# KTSC domain-containing protein (Spirochaetia): antibody Fv design steps

Target, KTSC domain-containing protein from Spirochaetia: MEMISFDSKAIKAAGYDEATRIMKITFKEGKTFTFCNVPPAIYHGLRDAVSKGGYYHDHIKGRYHC

Starting Fv, heavy chain (H:) then light chain (L:), each numbered sequentially: VH: QVQLVQSGSEVKKPGASVKVSCKASGYNFTKLLASWVRQAPGQGLEWMGWIIPAVDDTKYGNNLQGRVTVTTDTSTATAYMEVRSLTSDDTAVYYCARFLINDGGPDEAVWGQGTLVTVSS VL: DVVMTQSPLSLPVTLGQPASISCRSSQSDDDDYGYILVNWFQQRPGQSPRRLIYKDSNRASGVPDRFSGSGSGTTFTLKISRVEAEDVGIYYCMQDDQQGYTFGQGTKVEIK

Backbone model:
């Protein structure tokens, strides 16, 4: 899975595989988390958000466990 | 329905390696997260690691760092787990398992039958 | 390293009476990444484990309604409303924090 770097205090990078709907997020501490059954719109929202950390907390946190 | 069928029991000497297979049937293997869990005699369950075949993503538990490798062969719908540099502390039943959440199907959590690996001199 | 601590480790119960098992994660509530969900597993003597509860409180398919799960933050509970002879075995909580899994030590449930 190819990771894309973000200019964000909270989120260092993310990647998404549209065919499998698996997303990975690397936080600034270097830990990478895996998210399953992620709609493309959720990843696109994260990618395009002004505040990546804000988007994560509002739309992703607590969801999409594997 | 989903089944996970593991390779048979093994007896190994200290310093050897063991490779346990786990063949999946009844679903699309490429969309599967496969986990490995072991249980020493009289002891609790210990998560060893996972692999997500579709993206070849792996994660390992801390207590076996560096000695465990998990892999898949999608052409045969088989997951593998290898433990290197065996000691008597590695004697355990080794399970493959799938713990998917949010699928809603009757096969969300499936365990293999277990593979006994005995390490003795 | 994350540790899941189960209590009690041994639980003798009279048939027909309730049983309660708790599990506590060493992970902090104010962690700004990952979210903790807990699964509960039952392992009867000589058998592979089976899942009873996922996502803290959802019963898995085919699990009797005498089993229930609850919890939030770092503390989680499995309850059996009326223990039956078939409920003898070892019960494990498992944390899923989206980085991997961590099992508790297990709670042995016995009929006294």
């Amino acid at each position: 899975m190819e990771m894309i770097s973000f200019d964000s205090k909270a989120i260092k990078a993310a990647g998404y595989d549209e065919a499998t709907r698996i997303m990975k997020i690397t936080f600034k501490e270097g830990k990478t988390f895996t998210f399953c059954n992620v709609p493309p719109a959720i990843y696109h929202g994260l990618r395009d958000a002004v505040s990546k950390g804000g988007y994560y907390h509002d739309h992703i946190k607590g969801r999409y466990h594997c | 329905q989903v089944q996970l069928v593991q390779s048979g029991s093994e007896v190994k000497k200290p310093g050897a390696s063991v490779k346990v297979s786990c063949k999946a049937s009844g679903y699309n293997f490429t969309k599967l997260l496969a986990s490995w869990v072991r249980q020493a005699p009289g002891q609790g369950l210990e998560w060893m690691g996972w692999i997500i075949p579709a993206v070849d993503d792996t994660k390992y538990g801390n207590n076996l760092q560096g000695r465990v490798t998990v892999t898949t062969d999608t052409s045969t719908a088989t997951a593998y787990m290898e433990v290197r540099s065996l000691t008597s502390d590695d004697t355990a039943v080794y399970y493959c398992a799938r713990f998917l959440i949010n699928d809603g199907g009757p096969d969300e959590a499936v365990w293999g039958q277990g593979t006994l690996v005995t390490v003795s001199s | 390293d994350v540790v899941m601590t189960q209590s009690p480790l041994s639980l003798p119960v009279t048939l027909g009476q309730p049983a309660s098992i708790s599990c506590r994660s060493s992970q902090s509530d104010d962690d700004d990444y990952g979210y903790i969900l807990v699964n509960w597993f039952q392992q009867r003597p000589g058998q592979s484990p089976r899942r009873l509860i996922y996502k803290d409180s959802n019963r898995a398919s085919g699990v009797p309604d005498r089993f229930s799960g609850s919890g939030s933050g770092t503390t989680f509970t499995l309850k059996i409303s009326r223990v039956e002879a078939e409920d003898v075995g070892i019960y494990y909580c498992m944390q899923d924090d989206q980085q991997g899994y961590t099992f508790g030590q297990g709670t042995k449930v016995e009929i006294k």

All structures here are computed models, and whether a substitution strengthens, weakens or preserves binding is likewise a computed judgement, not a measurement.

## Step 1: H:F99Y

H:F99Y, in CDR-H3, scores level with the starting design, which stays the running best. H:Phe99 only grazes target Cys66, and H:Tyr99 has no lasting contact with the target. The added hydroxyl probably matters little because the side chain sits at the edge of the interface.

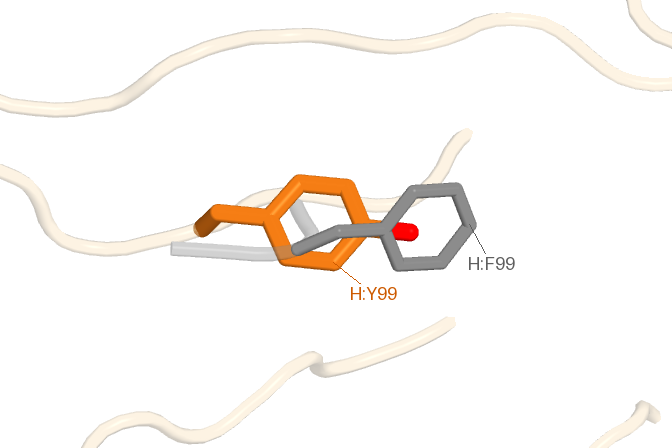
H:F99Y, with the old side chain in gray and the new one in orange; target residues would be blue, but none is close enough to be drawn. Here and below, any dashes link polar atoms that lie close in one sampled model; the discussion ignores those that don't recur across predictions.

## Step 2: H:I52H/H:D57Y/L:Q99W

This step combines two CDR-H2 substitutions, H:I52H and H:D57Y, with L:Q99W in CDR-L3. The trio scores below the running best and is not kept. Beforehand, H:Asp57 forms a salt bridge with target Lys24, L:Gln99 rests against Phe33, and H:Ile52 lightly touches Ile22 and Thr34. The model does not place the three new side chains reliably, so their contacts cannot be read. Tyrosine's lack of a negative charge opposite Lys24 may contribute, but the three effects are not separated.

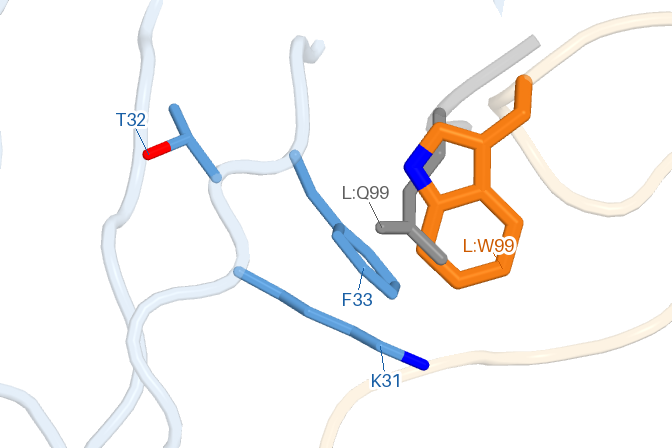
L:Q99W beside target residues Lys31, Thr32 and Phe33.

## Step 3: H:D57E

H:D57E, a single substitution in CDR-H2, is predicted to be advantageous and becomes the running best. H:Glu57 keeps the salt bridge with target Lys24 and adds a hydrogen bond to Thr34. Glutamate carries the same charge on a longer side chain, which probably helps it serve both strand residues. Nearby, H:Ile52 now contacts Thr34 and H:Val55 contacts Lys24. On the light chain, L:Tyr35 shifts from His65 towards Lys61 and loses its backbone hydrogen bond to His65.

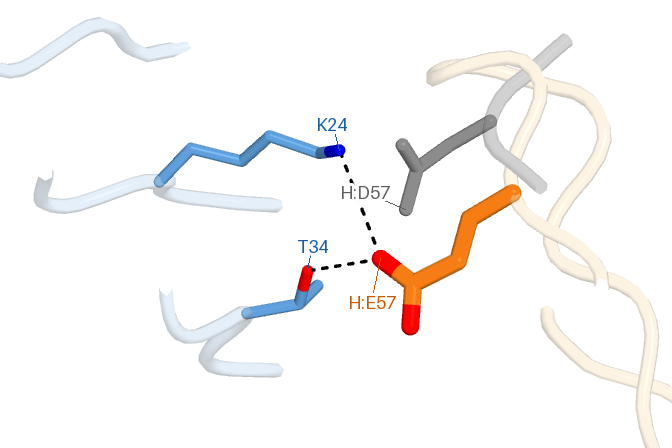
H:D57E beside target residues Lys24 and Thr34.

## Step 4: H:I52L/L:Y35K

With H:I52L in CDR-H2 and L:Y35K in CDR-L1, predicted affinity increases, and the pair is carried forward. H:Ile52 sits against target Thr34, whereas H:Leu52 reaches Ile22 and Cys36, a more hydrophobic setting that plausibly suits leucine. L:Lys35 lies against Lys61 and Gly62, just as L:Tyr35 did. In CDR-H3, H:Asn102 gains contact with Tyr64 and a side-chain hydrogen bond to the backbone of His65, while H:Asp103 gains a backbone-to-backbone bond with Arg63. This step alone cannot divide the gain between the two substitutions.

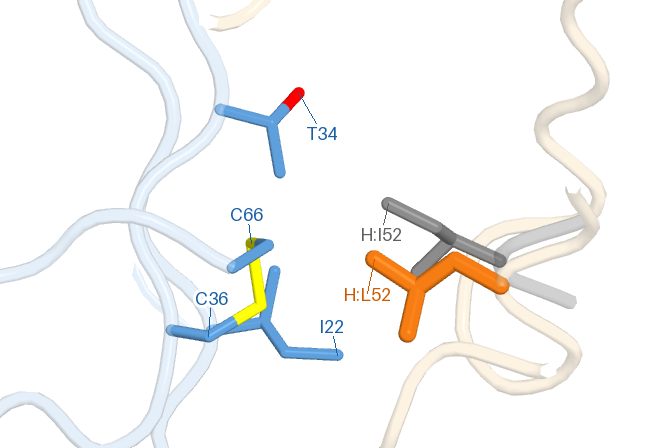
H:I52L beside target residues Ile22, Thr34, Cys36 and Cys66.

## Step 5: L:K35Y

L:K35Y restores the starting residue in CDR-L1 while leaving H:Leu52 in place. The result is a predicted loss, so L:Lys35 stays. Both side chains touch target Lys61 and Gly62, so the direct contacts do not explain the preference. With tyrosine, H:Asn102 loses Tyr64 and H:Asp103 loses its backbone bond with Arg63. This reversal does show that lysine contributes to the gain of the previous step.

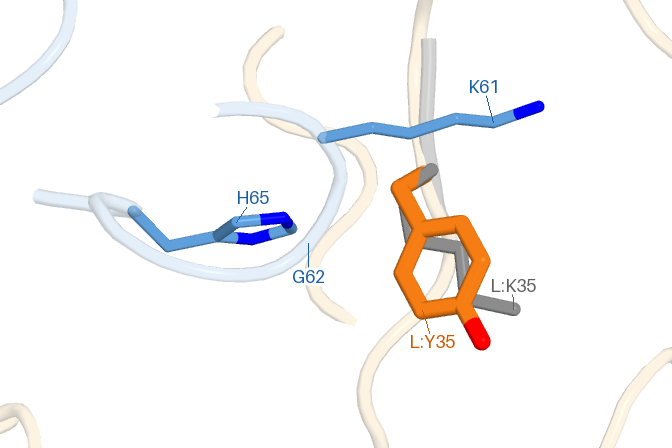
L:K35Y beside target residues Lys61, Gly62 and His65.

## Step 6: L:D32E/L:Y33F

L:D32E and L:Y33F are neighbours in CDR-L1, and together they are predicted to be severely damaging; the running best stands. Position 32 keeps its backbone hydrogen bond to target Lys61, and position 33 keeps its own to Tyr56. L:Phe33 even touches Ala10, Phe27, Glu29 and Tyr56, where L:Tyr33 met Phe27 and Lys28. The losses lie in CDR-H3, where H:Asn102 and H:Asp103 let go of Tyr64, His65 and Arg63. The local contacts do not account for so large a drop, nor do they show which substitution causes it.

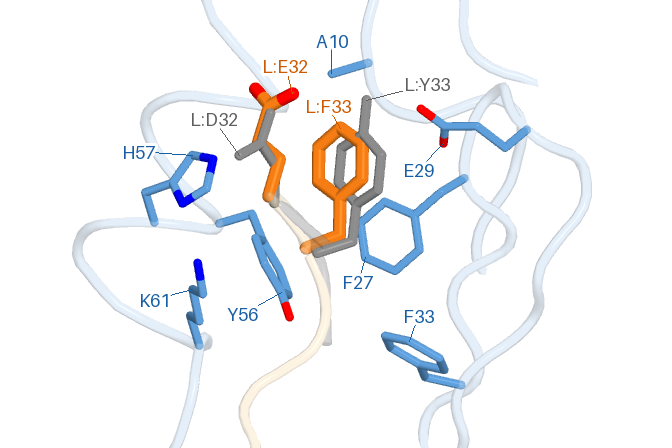
L:D32E/L:Y33F beside target residues Ala10, Phe27, Glu29, Phe33, Tyr56, His57 and Lys61.

## Step 7: H:D103T/H:G104R/L:L37I

Two CDR-H3 substitutions, H:D103T and H:G104R, join L:L37I in CDR-L1. Predicted affinity decreases, and none is kept. H:Asp103 holds Arg63 through a backbone bond and also touches Tyr64; H:Thr103 merely brushes Arg63. H:Gly104 gives up its backbone bond to Asn37, and H:Arg104 finds no stable partner. L:Ile37 still covers His65, as leucine did. Swapping an acid for threonine and adding an arginine makes the loop more positive near target Arg63, a plausible but unisolated reason.

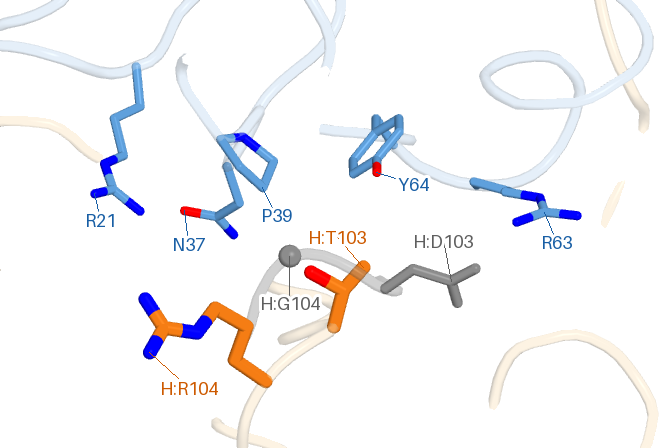
H:D103T/H:G104R beside target residues Arg21, Asn37, Pro39, Arg63 and Tyr64.

## Step 8: L:Q99E

L:Q99E, in CDR-L3, is predicted to be neutral, so glutamine remains. L:Gln99 hardly meets target Thr32 and Phe33, while L:Glu99 settles against Lys31 and Phe33 and forms a salt bridge with Lys31. Across the interface, however, H:Leu52 loses Cys36, and H:Asn102 loses Tyr64 and its bond to the His65 backbone. The new charge pairing may simply be offset by these losses.

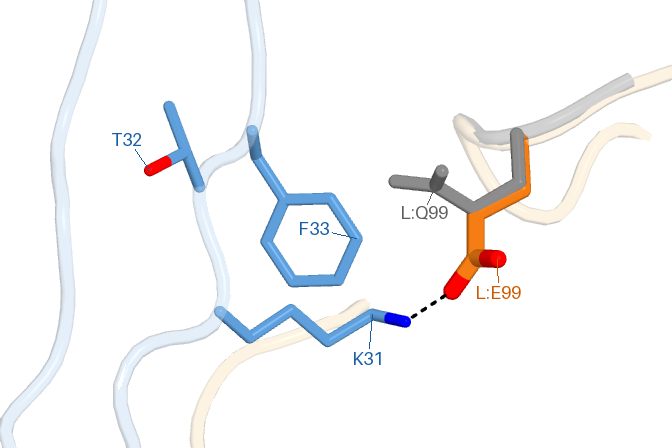
L:Q99E beside target residues Lys31, Thr32 and Phe33.

## Step 9: H:T30R/H:L33P/L:G34I

H:T30R and H:L33P lie in CDR-H1, and L:G34I lies in CDR-L1. The combination scores above the running best and replaces it. H:Arg30 only skims target Thr20. H:Pro33 touches Cys36 as well as Cys66, the one residue H:Leu33 covered. L:Ile34 rests on Phe33, where glycine has no side chain to offer, so added hydrophobic contact is a likely benefit. L:Gln98 also gains a side-chain hydrogen bond to the backbone of Thr34. The share of each substitution is unknown.

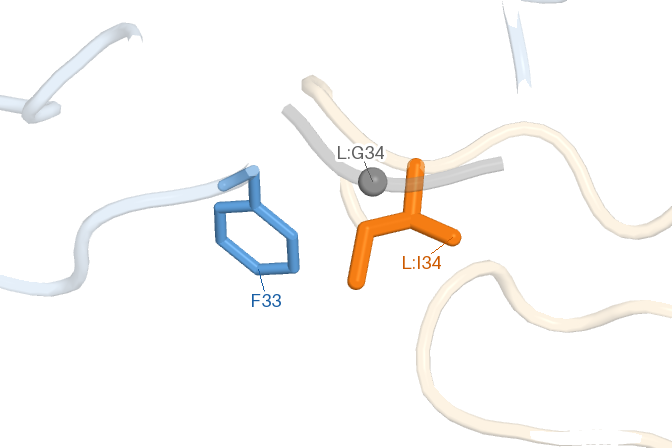
L:G34I beside target residue Phe33.

## Step 10: H:L100V/H:D103T/H:G104E

All three substitutions, H:L100V, H:D103T and H:G104E, fall in CDR-H3. They score on a par with the running best, which is unchanged. H:Leu100 covers target Cys36 and Cys66, but the smaller H:Val100 just grazes its surroundings. H:Thr103 loses the salt bridge and backbone bond that H:Asp103 makes with Arg63, and H:Asn102 loses its bonds to the backbones of Cys36 and His65. H:Glu104 barely meets Arg21, yet it restores the negative charge given up at 103, which may help explain the tolerance.

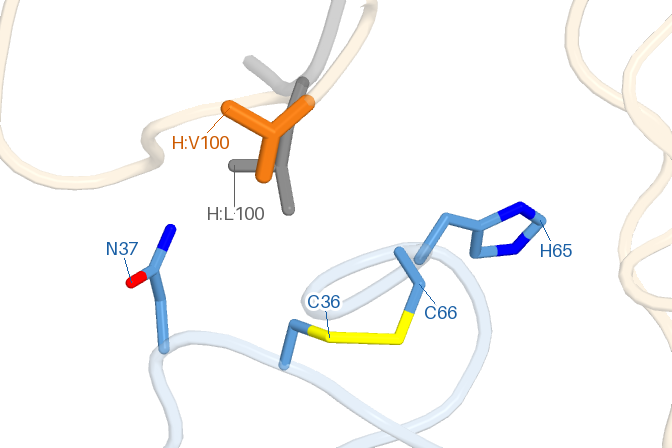
H:L100V beside target residues Cys36, Asn37, His65 and Cys66.

## Step 11: H:G105Q/L:Y33E

H:G105Q in CDR-H3 and L:Y33E in CDR-L1 are together predicted to be tolerated, without a gain, and neither is adopted. H:Gln105 loses glycine's backbone hydrogen bond to target Asn37. L:Glu33 stays against Phe27 and keeps the backbone bond to Tyr56, but it stands near Glu29, which has the same charge. The contacts that persist may compensate for that mild repulsion.

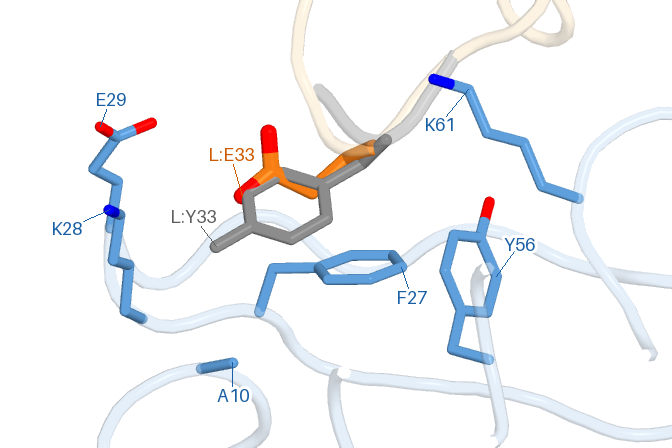
L:Y33E beside target residues Ala10, Phe27, Lys28, Glu29, Tyr56 and Lys61.

## Step 12: H:P106E/L:Y101R

For H:P106E in CDR-H3 with L:Y101R in CDR-L3, predicted affinity is essentially unchanged, and the running best stays. H:Pro106 only grazes target Asn37, and H:Glu106 meets nothing steadily. L:Arg101 preserves the side-chain hydrogen bond that L:Tyr101 makes to the backbone of Cys66; both side chains are able to hydrogen-bond, which probably explains the tolerance there. H:Gly105 loses its backbone bond to Asn37.

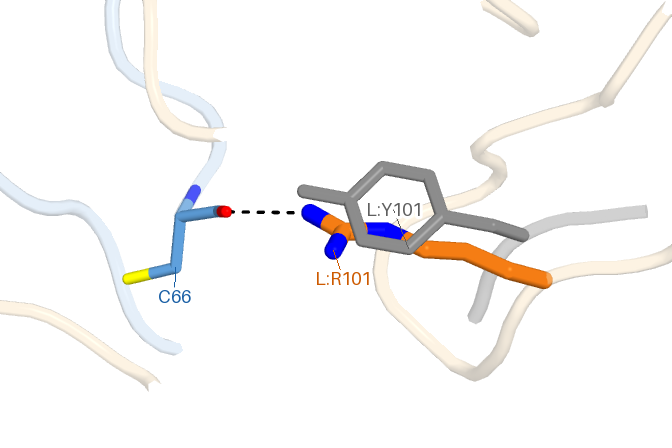
L:Y101R beside target residue Cys66.

## Step 13: H:E57R/H:L100P/H:P106A

H:E57R in CDR-H2 is combined with H:L100P and H:P106A in CDR-H3. The set scores far below the running best and is dropped. H:Arg57 loses both the salt bridge with target Lys24 and the hydrogen bond to Thr34, leaving two positive charges close together, a likely source of harm. H:Pro100 no longer covers Cys36 and Cys66, and H:Ala106 touches nothing steadily. The damage cannot be assigned to one substitution.

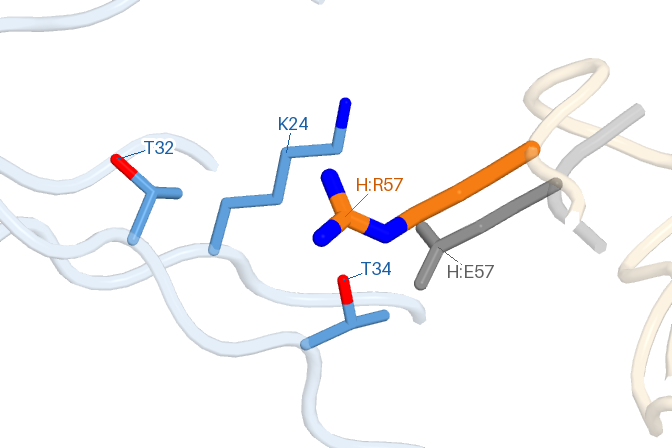
H:E57R beside target residues Lys24, Thr32 and Thr34.

## Step 14: H:P106V/L:Y33R/L:I34F

H:P106V in CDR-H3 accompanies L:Y33R and L:I34F in CDR-L1. The trio is predicted to match the running best, so nothing changes. L:Arg33 forms a salt bridge with target Glu29 while still touching Phe27, and L:Phe34 covers Phe33 just as isoleucine does. Against this, L:Asp32 loses its backbone bond to Lys61, L:Lys35 loses contact with the same residue, and H:Gly105 loses Asn37. Gains and losses may cancel.

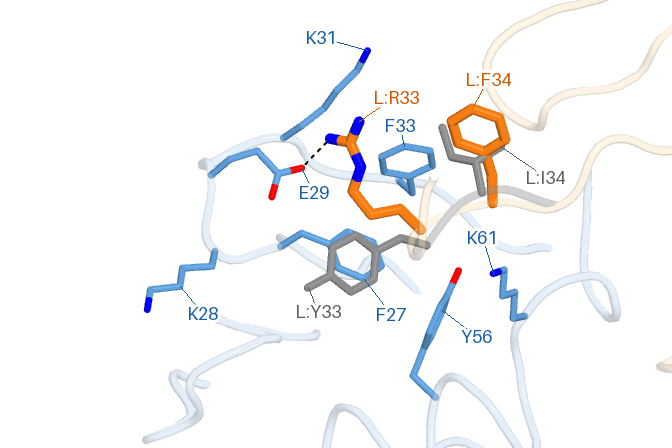
L:Y33R/L:I34F beside target residues Phe27, Lys28, Glu29, Lys31, Phe33, Tyr56 and Lys61.

## Step 15: H:E57N

H:E57N, tested alone in CDR-H2, brings a predicted loss, and glutamate stays. H:Asn57 retains the hydrogen bond to target Thr34 but has no charge with which to pair Lys24. That missing salt bridge is the likeliest reason, although H:Asp103, H:Gly105 and L:Gln98 each lose a contact too.

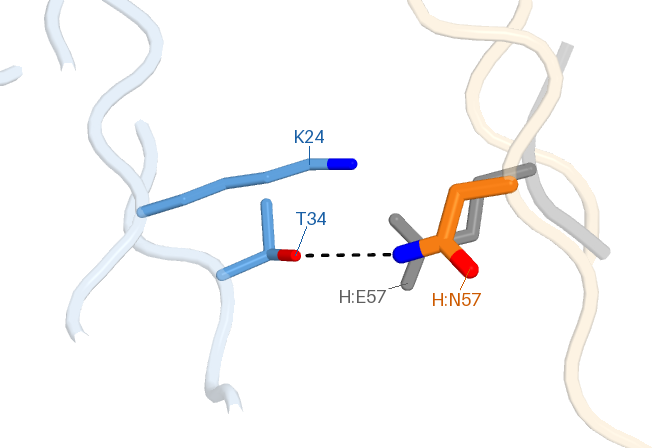
H:E57N beside target residues Lys24 and Thr34.

## Step 16: H:D103Y/L:D96Y

H:D103Y in CDR-H3 and L:D96Y in CDR-L3 score below the running best and are set aside. H:Asp103 gives up its salt bridge and backbone bond with target Arg63, and H:Tyr103 lies against Asn37 instead. L:Tyr96 covers His65 and Cys66 but lacks the hydrogen bond L:Asp96 makes to His65. Losing two acids beside Arg63 and His65 is a plausible cause. H:Leu100 also leaves Cys36 and Cys66.

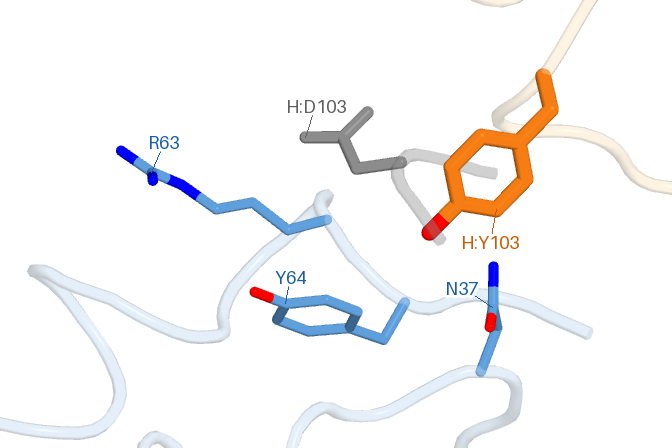
H:D103Y beside target residues Asn37, Arg63 and Tyr64.

## Step 17: L:Y33L

L:Y33L, a lone substitution in CDR-L1, leaves the predicted affinity about where it was, and tyrosine is retained. L:Leu33 still covers target Phe27 and keeps the backbone hydrogen bond to Tyr56, though its side chain no longer touches Tyr56. A hydrophobic side chain of either kind appears sufficient against Phe27.

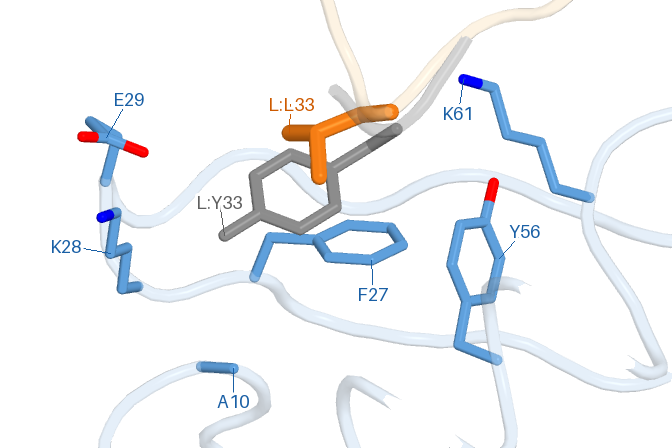
L:Y33L beside target residues Ala10, Phe27, Lys28, Glu29, Tyr56 and Lys61.

## Final design

The overall best is the design from step 9, carrying H:T30R, H:L33P, H:I52L, H:D57E, L:G34I and L:Y35K. It is predicted to bind far better than the starting Fv, with moderate confidence in the modelled interface.

Final Fv, heavy chain then light chain: VH: QVQLVQSGSEVKKPGASVKVSCKASGYNFRKLPASWVRQAPGQGLEWMGWILPAVDETKYGNNLQGRVTVTTDTSTATAYMEVRSLTSDDTAVYYCARFLINDGGPDEAVWGQGTLVTVSS VL: DVVMTQSPLSLPVTLGQPASISCRSSQSDDDDYIKILVNWFQQRPGQSPRRLIYKDSNRASGVPDRFSGSGSGTTFTLKISRVEAEDVGIYYCMQDDQQGYTFGQGTKVEIK

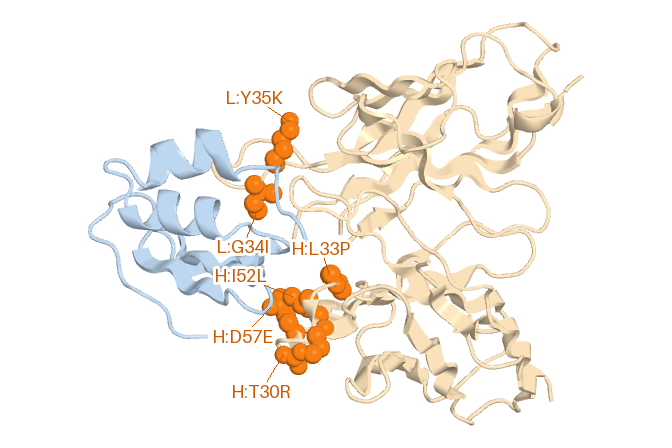
The whole final complex, with the target in pale blue, the binder in pale orange and the side chains that differ from the start as orange spheres.

## What this target wants from a binder

The clearest predicted preference is an acid at H:57, opposite target Lys24 and Thr34. Glutamate outscores aspartate and asparagine in single substitutions; avoid neutral or positive side chains here. At L:35, beside Lys61 and Gly62, lysine is favored over tyrosine, though the contacts do not say why.

Hydrophobic side chains suit the surface around Ile22, Phe33 and Cys36. H:Leu52, H:Pro33 and L:Ile34 all arrive in winning combinations, so their individual worth is unproven; L:Phe34 also appears acceptable. H:Leu100 covers Cys36 and Cys66, and valine is tolerated in company, while proline appears only in a heavily damaging set.

Near Arg63 and His65, the predictions lean towards keeping H:Asp103 and L:Asp96. The evidence is mixed: H:Thr103 loses ground alongside H:Arg104 but not alongside H:Glu104. L:Gln98, never varied, bonds to Thr34 and His65 and is best left alone.

L:33 is permissive: leucine is neutral alone, and glutamate and arginine are neutral in combinations. The severe loss with L:Phe33 came with L:D32E, so that pair is best avoided. H:99 and L:99 offer little: tyrosine and glutamate, respectively, change nothing there.